# Side-chain swaps in a nanobody designed against nitroreductase NfnB

The target was nitroreductase NfnB from Pseudomonadota.

Target sequence: MKVSEALDTRITCRAYTDQPVEAEKINRILQSAARSPSGGNLQPWHVWAIGGEKLAEFRSIVQSKIVDNPFGDGATEYDIYPKELSEPYKARRAKCGEDMYASINVAREDKAERQKHFNRNFDLFGAPAAMFFAIDRQMGLGQWSDLGMYIQSIMLMAREEGLHTAPQEAWALWYKTIGEFLAIPDNLMFFCGMGIGYMDENAPINTLRTDRADFNEYAHIEGF

Starting nanobody (the binder), numbered sequentially along the chain: EVQLVESGGGLVQAGGSLGLSCSASGLYFHASIMGWYRQAPGKQREFVARISSLGDTDYADTVKGRFTISRDNAKNTVYLQMNSLKPEDTAVYYCSSDLWGILDYWGQGTLVTVSS

Predicted structure:
């Protein structure tokens, strides 16, 4: 698969088949993604990939805890968004959410149904495998960007392997549970999770294609 | 079922103080940005105060130094302490919650009347 094809076909996949992900594919993806650049070659990324019985155990723990803690571990360790988004980011986030719910025919007024779909994050949208990412708490903005490049490289390599992904910052609500389950050292801050698997091509929610801003809005070219 | 229930509204003399509370249920309170908005008769709803999940606060310029937002995550409750009240503070005060722009909710509002 060409890099351009991986970029063109990569979506946030919110419904998966039950086909297991082969361990060999996970190994190739994680090793190849480690070619991602980082400032000073710090390689600030830490990843845990789980599937099969380990993932089933994780799901069981989360489902057990939801009974008494329906809203996660009680806090996040970082703000996922600024307190106030300016334009155009505010409008873009609103449109993204409305387009997603429109793809599954859920009206804005139907708050209960929207919350039900939000809760599918904590079942990894049915993904048969998952990845969890952390970064050392000492790291700054450049290293956070390096972590993002590693995660994006994983998503591109997943497309080459015939897989799809769904990165999920919503797992920040479960940072204590995840940290205990994976034995993440205290010097590492949990960032996010990612479902990985074979896309259910028949699921309406997988028809969503988020738009992009006009080229001249984000790119400025001079001296060619 | 999601509920945001404001209380503590009423009549107060100019220069006085009033405390509002908002009890939340059926939502991700601890991860949500909680806020207060107000709407005076014949005016648009305006921002008053907000508090992030991490406790960082933000205020409208018209209320800075007079109003204080706080939250008690154990009680799923957000508060607005209003001091040095002015007749211009007369409005219906609405509690709000926002989870990442995905799940947003509003209370029914509580009336605050500041007499001169």
């Amino acid at each position: 698969m060409k890099v351009s094809e991986a970029l063109d076909t990569r979506i946030t996949c919110r419904a998966y088949t039950d086909q297991p992900v082969e361990a060999e594919k996970i190994n190739r993806i994680l090793q190849s993604a480690a070619r991602s650049p980082s400032g000073g070659n710090l390689q600030p990324w830490h990843v845990w990939a789980i599937g099969g019985e380990k993932l089933a155990e994780f799901r069981s723990i989360v489902q057990s805890k939801i009974v008494d803690n329906p809203f996660g571990d009680g806090a996040t360790e970082y703000d996922i968004y600024p307190k106030e988004l300016s334009e155009p980011y505010k409008a873009r986030r609103a449109k993204c959410g409305e387009d997603m719910y429109a793809s599954i025919n859920v009206a804005r007024e139907d708050k209960a149904e929207r919350q039900k779909h939000f809760n599918r994050n904590f079942d990894l949208f049915g993904a048969p495998a998952a990845m969890f990412f952390a970064i050392d708490r000492q790291m700054g903005l450049g290293q956070w960007s390096d972590l993002g490049m590693y995660i994006q490289s994983i998503m591109l390599m997943a497309r080459e392997e015939g897989l799809h992904t769904a990165p999920q910052e919503a797992w920040a609500l479960w940072y204590k549970t995840i940290g205990e389950f994976l034995a993440i050292p205290d010097n590492l801050m949990f960032f996010c999770g990612m479902g990985i698997g074979y896309m259910d091509e028949n699921a309406p929610i997988n028809t969503l294609r988020t738009d992009r801003a006009d080229f001249n809005e984000y790119a400025h070219i001079e001296g060619f | 079922e999601v509920q945001l229930v404001e209380s503590g509204g009423g009549l107060v003399q100019a220069g006085g103080s009033l405390g509002l509370s908002c009890s939340a249920s059926g939502l991700y309170f601890h991860a949500s940005i909680m806020g207060w908005y107000r709407q005076a008769p014949g005016k648009q709803r305006e921002f008053v105060a907000r508090i992030s999940s991490l406790g960082d606060t933000d205020y409208a310029d018209t209320v800075k130094g007079r109003f204080t937002i706080s939250r008690d995550n154990a009680k799923n409750t957000v508060y607005l302490q209003m001091n040095s009240l002015k007749p211009e503070d007369t409005a219906v005060y609405y509690c709000s919650s926002d989870l990442w722009g995905i799940l947003d909710y509003w209370g029914q509002g509580t009336l605050v009347t500041v007499s001169s």

All structures and binding effects described here were computed, and none was measured.

## 1. Positions 50 and 52

The first mutant had glutamate in place of Arg50 and arginine in place of Ser52, both in the binder's CDR2. Arg50 had rested against target Glu84, while Ser52 had grazed target Asp79 and Lys83. The pair was predicted to impair binding. No reliable pose emerged, but each new charge may have been repelled, Glu50 by Glu84 and Arg52 by Lys83.

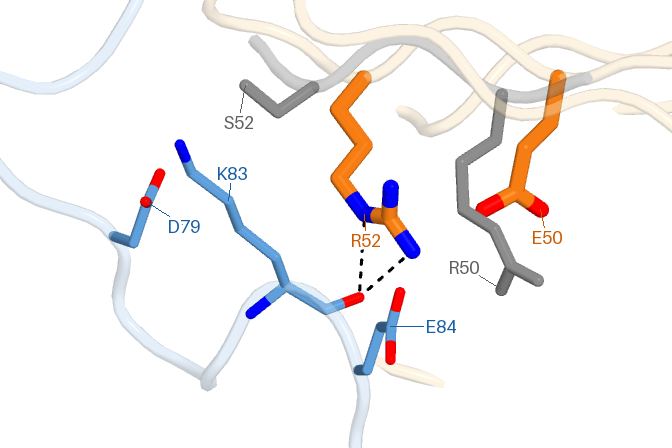
Arg50 to glutamate and Ser52 to arginine near target Asp79, Lys83 and Glu84, with old side chains gray, new ones orange and target residues blue. Only one of the repeated predictions is pictured each time, with dashes for its possible hydrogen bonds; the text goes by what most predictions agree on, which may be fewer bonds.

## 2. Positions 28 and 98

Phenylalanine went in place of Tyr28 (CDR1) and glutamate in place of Asp98 (CDR3). Tyr28 had lain against target Phe71, Phe118, Phe122 and Leu173 and hydrogen-bonded to Asn119; Asp98 had only brushed target Arg93. The calculation disfavored this mutant. Its placement was uncertain, though losing the tyrosine hydroxyl was a plausible cost.

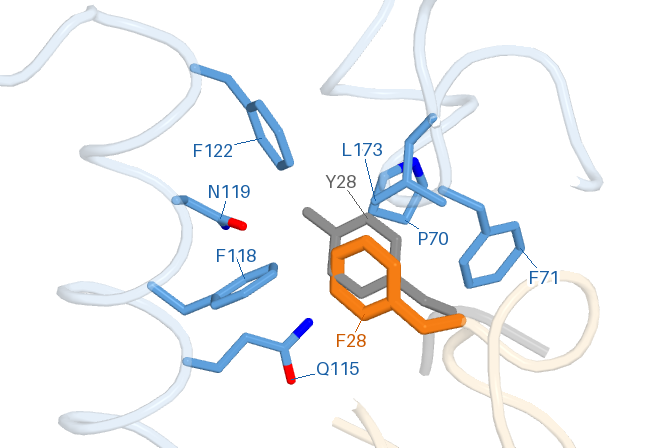
Tyr28 to phenylalanine near target Phe71, Phe118, Asn119 and Leu173.

## 3. Positions 26 and 50

This mutant carried proline in place of Gly26, which had skimmed target Phe71 and Gln115, and tyrosine in place of Arg50, the neighbor of target Glu84. It came out behind in the prediction, without a dependable pose. Proline may have strained CDR1, or removing the positive charge beside Glu84 may again have mattered.

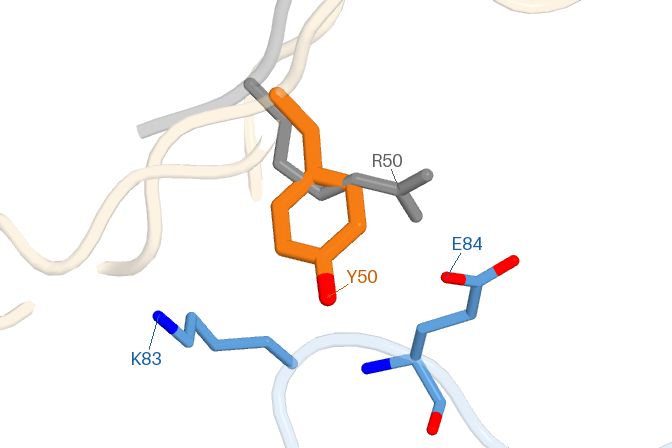
Arg50 to tyrosine near target Lys83 and Glu84.

## 4. Position 33

Glutamate was introduced in place of Ile33, which had leaned on target Lys83. The modelled interaction got weaker, and the binder could not be placed with confidence. Although glutamate can pair with lysine, nonpolar contact with the lysine's hydrocarbon stem was probably worth more here.

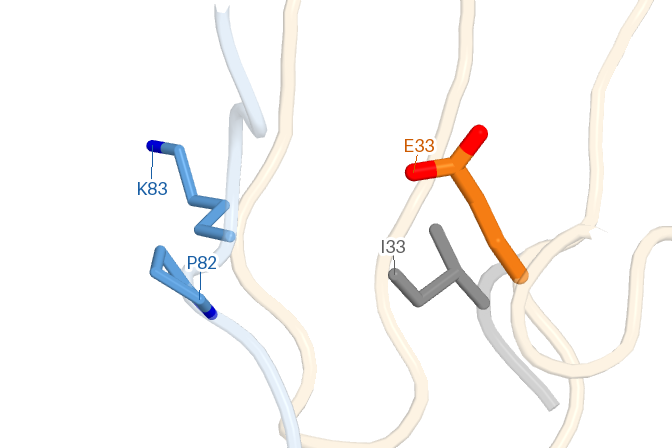
Ile33 to glutamate near target Pro82 and Lys83.

## 5. Positions 98 and 99

CDR3 received asparagine in place of Asp98, at the edge of target Arg93, and threonine in place of Leu99, which had packed against target Phe118. Together they were predicted to be strongly deleterious. No trustworthy pose was obtained, so lost charge complementarity and lost hydrophobic contact both remained possible causes.

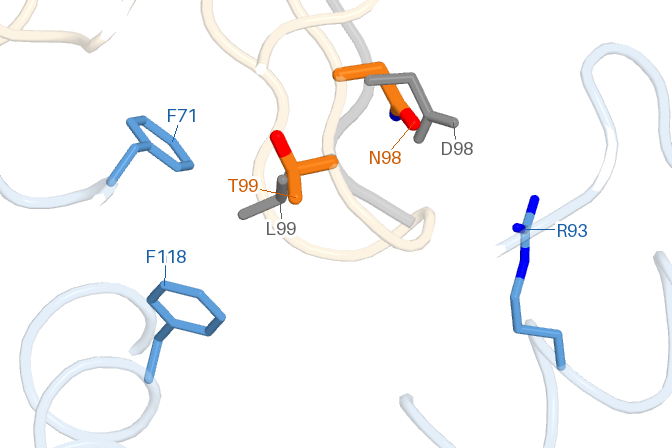
Asp98 to asparagine and Leu99 to threonine near target Phe71, Arg93 and Phe118.

## 6. Positions 52 and 53

Aspartate was put in place of Ser52 and leucine in place of Ser53. Ser52 had lightly touched target Asp79 and Lys83, and Ser53 had hydrogen-bonded to Asp79. The modelled interaction became much weaker, with no convincing pose. Asp52 may have repelled Asp79, and leucine may have been too bulky beside it.

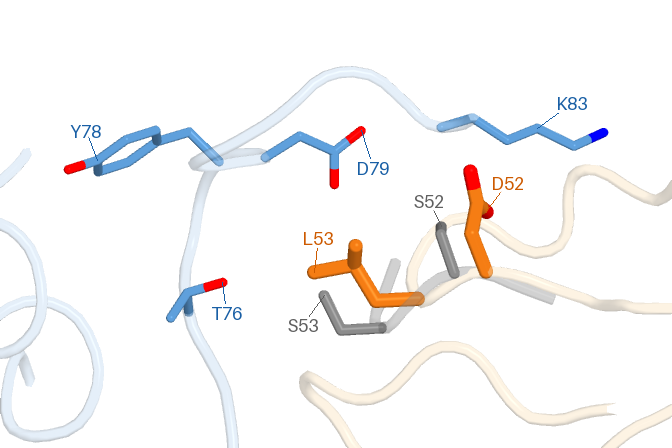
Ser52 to aspartate and Ser53 to leucine near target Tyr78, Asp79 and Lys83.

## 7. Positions 27 and 30

CDR1 took isoleucine in place of Leu27 and tyrosine in place of His30. Leu27 had grazed target Phe71, and His30 had rested on target Gly74, hydrogen-bonding to its backbone. These swaps were predicted to improve binding, and the mutant became the current lead.

Ile27 remained peripheral. Tyr30 hydrogen-bonded to the target's Phe71 backbone and spread over Phe71, Gly74, Ala75, Thr76 and Leu173. Binder Tyr28 gained a bond to the target's Pro70 backbone but left Phe122. The larger ring's coverage was a likely contributor, though neither swap was tested alone.

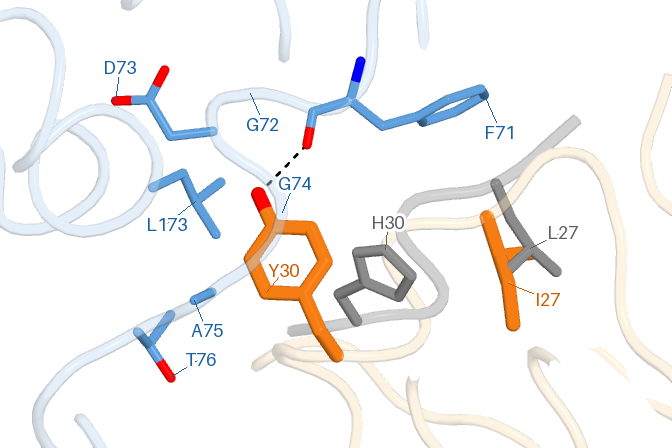
Leu27 to isoleucine and His30 to tyrosine near target Phe71 to Thr76 and Leu173.

## 8. Positions 28 and 33

The swaps were isoleucine in place of Tyr28 and threonine in place of Ile33. Tyr28 had combined hydrophobic packing with hydrogen bonds to target Pro70 and Asn119, while Ile33 had lain against target Lys83. The mutant fell behind the current lead in the prediction. Ile28 still contacted target Phe71, Phe118 and Leu173 but lacked the hydrogen bonds, and Thr33 scarcely reached Lys83. Either loss could have been responsible, consistent with mutants 2 and 4.

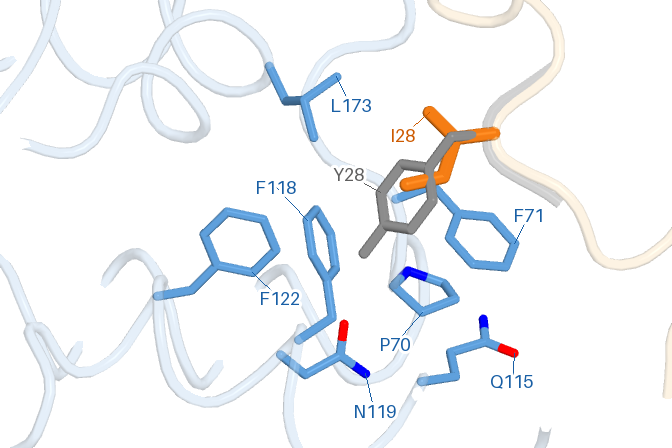
Tyr28 to isoleucine near target Pro70, Phe71, Phe118, Asn119 and Leu173.

## 9. Positions 52 and 101

Alanine stood in place of Ser52, which in the current lead hydrogen-bonded to target Asp79, and arginine in place of Gly101, which had brushed target Arg93. The combination was disfavored by the calculation. Ala52 lost the bond and only skimmed target Lys83. Arg101 pressed against the like-charged Arg93, and binder Trp100 lost its backbone hydrogen bond to that residue. Repulsion and the missing bonds probably shared the cost.

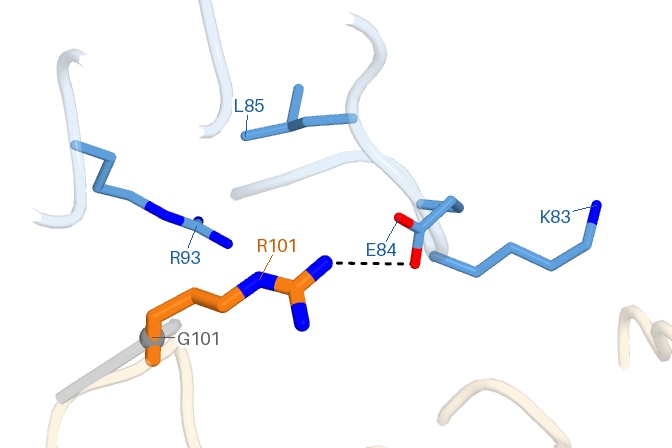
Gly101 to arginine near target Lys83, Glu84, Leu85 and Arg93.

## 10. Position 103

Phenylalanine was tried in place of Leu103, a CDR3 residue lying against target Arg114, Gln115 and Phe118. The modelled interaction got stronger, making this mutant the current lead. Phe103 kept the same partners, while binder Tyr28 lost its bond to target Asn119 and binder Leu99 eased away from Phe118. The contacts did not explain the gain, although a flat ring may have fitted this helical surface better.

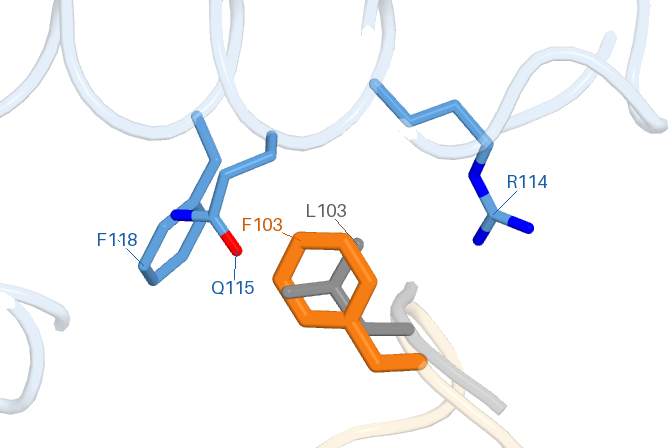
Leu103 to phenylalanine near target Arg114, Gln115 and Phe118.

## 11. Positions 30 and 54

Histidine returned in place of Tyr30, which had covered the target loop around Gly74, and threonine went in place of Leu54, which had rested on target Tyr78 and Asp79. The result was predicted to be neutral, and the current lead was retained. His30 bonded to the Gly74 backbone but covered only Gly74 and Ala75. Thr54 kept its packing and added hydrogen bonds to Asp79, while binder Ser53 gained one to target Thr76. These polar gains may have offset the smaller ring.

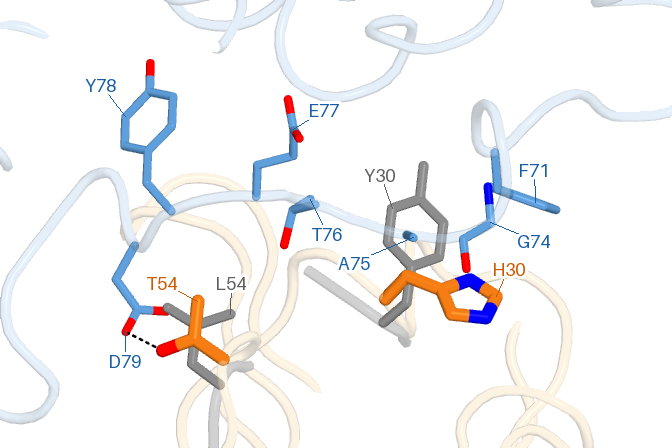
Tyr30 to histidine and Leu54 to threonine near target Phe71 and Gly74 to Asp79.

## 12. Positions 31 and 56

This mutant had serine in place of Ala31, which had grazed target Thr76 and Leu173, and tryptophan in place of Asp56, which had touched target Lys83 close to the like-charged Asp79. Binding was predicted to be severely impaired, and no reliable pose was found. Tryptophan may have crowded Lys83, or position 31 may have tolerated nothing beyond a methyl group.

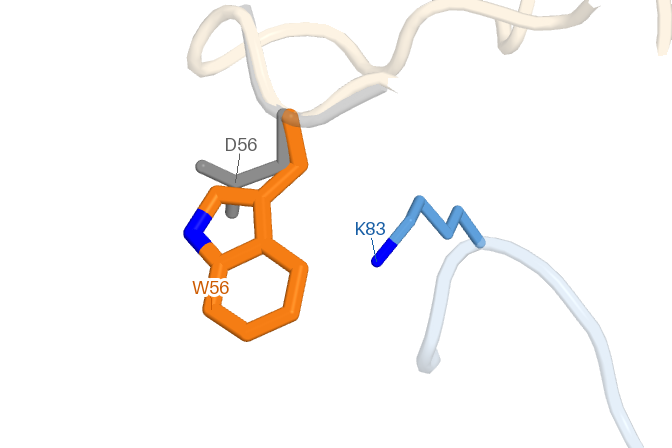
Asp56 to tryptophan near target Lys83, with the mutant laid onto the earlier design's pose.

## 13. Positions 30 and 56

Phenylalanine was introduced in place of Tyr30, removing the hydroxyl, and serine in place of Asp56. Tyr30 had bonded to the target's Phe71 backbone, and Asp56 had sat near target Asp79 and Lys83. The mutant came out level in the prediction and was not carried forward. Phe30 lost the bond but kept the packing and also reached target Gly72. Ser56 hydrogen-bonded to Lys83 without repelling Asp79. The hydroxyl was either dispensable or compensated for.

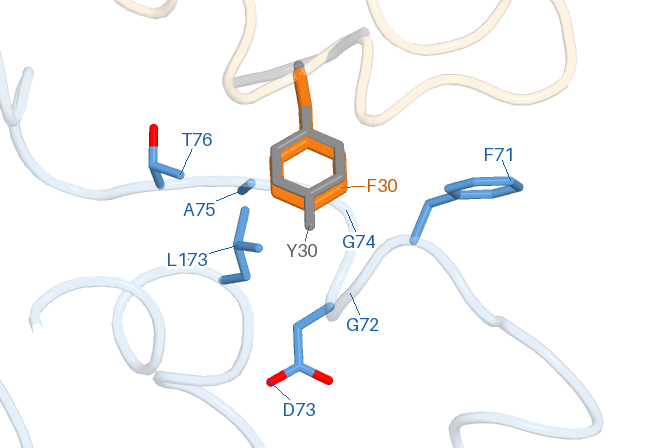
Tyr30 to phenylalanine near target Phe71 to Thr76 and Leu173.

## 14. Positions 30 and 53

Threonine went in place of Tyr30, which had spanned target Phe71, Gly74 to Thr76 and Leu173, and glutamate in place of Ser53, a hydrogen-bond partner of target Asp79. The calculation strongly disfavored the pair and left the pose uncertain. Threonine probably could not match the ring's coverage, and glutamate may have repelled Asp79.

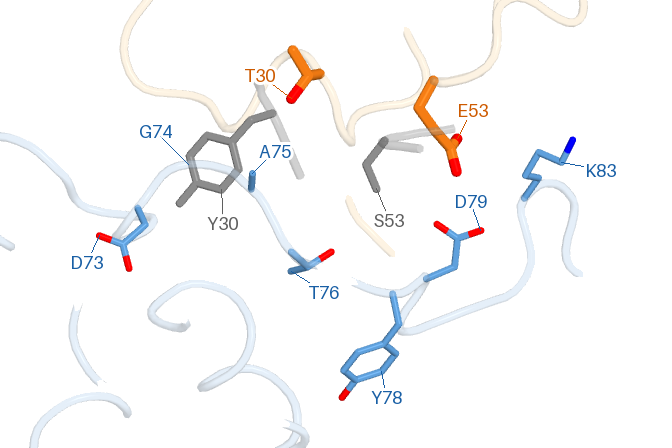
Tyr30 to threonine and Ser53 to glutamate near target Asp73 to Thr76, Tyr78 and Asp79.

## 15. Position 30

The only swap was arginine in place of Tyr30, the ring lying between the target's Gly74 loop and Leu173. It was predicted to be highly deleterious. Arg30 packed against Gly74 alone, and binder Asp104 lost its backbone bond to target Lys111. A flexible, charged chain apparently could not substitute for a flat ring here.

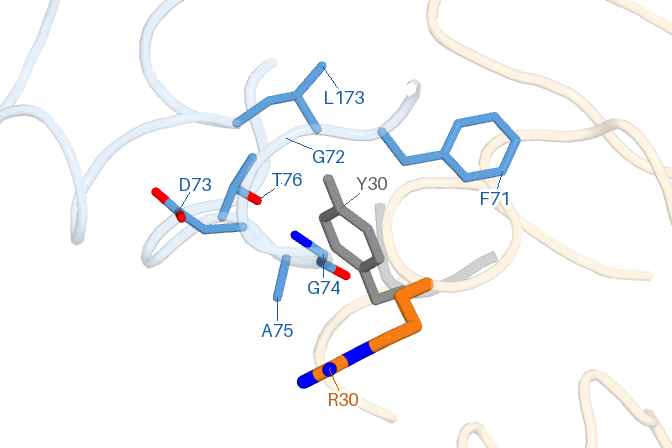
Tyr30 to arginine near target Phe71 to Thr76 and Leu173.

## 16. Position 31

Glutamine was put in place of Ala31, which had lightly touched target Thr76 and Leu173. The mutant came out far behind in the prediction, with no dependable pose. As mutant 12 had also suggested, this site may have been too tight or too nonpolar for a larger, polar residue.

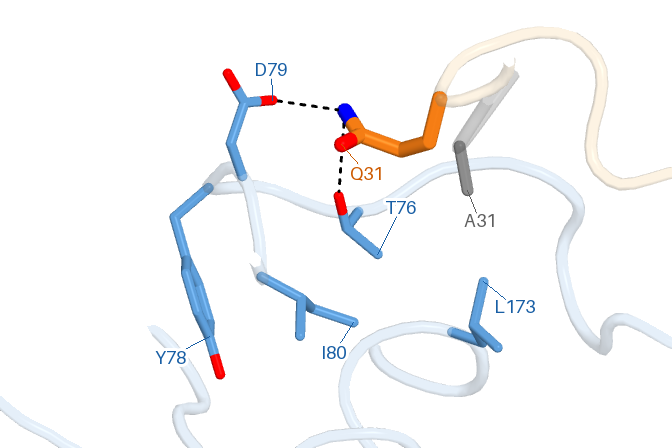
Ala31 to glutamine near target Thr76, Tyr78, Asp79, Ile80 and Leu173.

## 17. Positions 53 and 99

Glycine stood in place of Ser53, which had hydrogen-bonded to target Asp79, and phenylalanine in place of Leu99, by then only grazing target Phe118. The pair was predicted to be beneficial, and the mutant became the current lead.

Phe99 packed against target Phe118 and Leu173, while binder Phe103 lost its packing with Phe118. Gly53 hardly touched Asp79, but the binder's Leu54 backbone now bonded to it. Binder Asp56 escaped its proximity to Asp79 and formed a salt bridge with target Lys83. Fuller hydrophobic packing, a resettled CDR2, or both could have accounted for the gain.

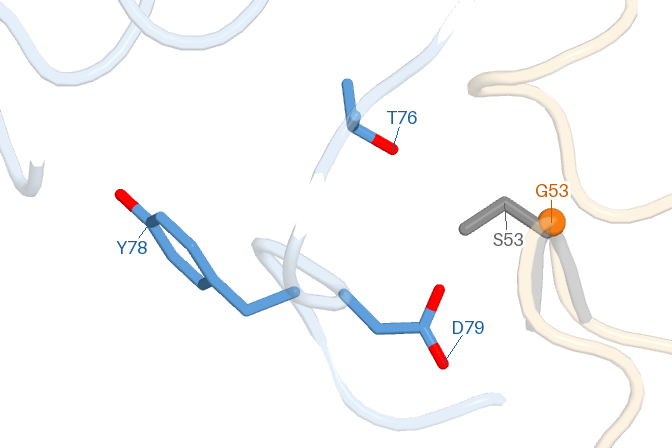
Ser53 to glycine near target Thr76, Tyr78 and Asp79.

## Final design and target preferences

Mutant 17 was the best overall, combining Ile27, Tyr30, Gly53, Phe99 and Phe103. It came out far ahead of the starting nanobody in the prediction, with a confidently modelled interface.

Final sequence: EVQLVESGGGLVQAGGSLGLSCSASGIYFYASIMGWYRQAPGKQREFVARISGLGDTDYADTVKGRFTISRDNAKNTVYLQMNSLKPEDTAVYYCSSDFWGIFDYWGQGTLVTVSS

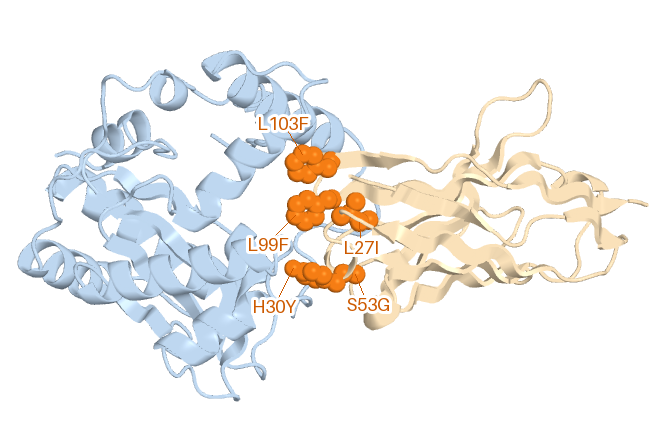
The final complex, with the target pale blue, the binder pale orange and side chains that differ from the start as orange spheres.

The predictions favored an aromatic core on the binder. Tyr28, Phe99 and the never-varied Trp100 gathered around target Phe118 and Leu173, with Trp100 also reaching Ile80, Tyr81 and Ala170. Phe103 lay against target Arg114 and Gln115. Binder position 30 favored a ring over the target loop from Phe71 to Thr76, and position 28 appeared to need its hydroxyl as well.

Around target Asp79, Lys83 and Glu84, the calculation favored a binder with nonpolar Ile33, positive Arg50, hydrogen-bonding Ser52, a small residue at 53 and aspartate or serine at 56. It disfavored glutamine at 31, glutamate at 33 and arginine at 30, each tested alone. Paired swaps further suggested avoiding bulk at 53 and 56, acids facing target Asp79 or Glu84, and positive charge facing target Arg93.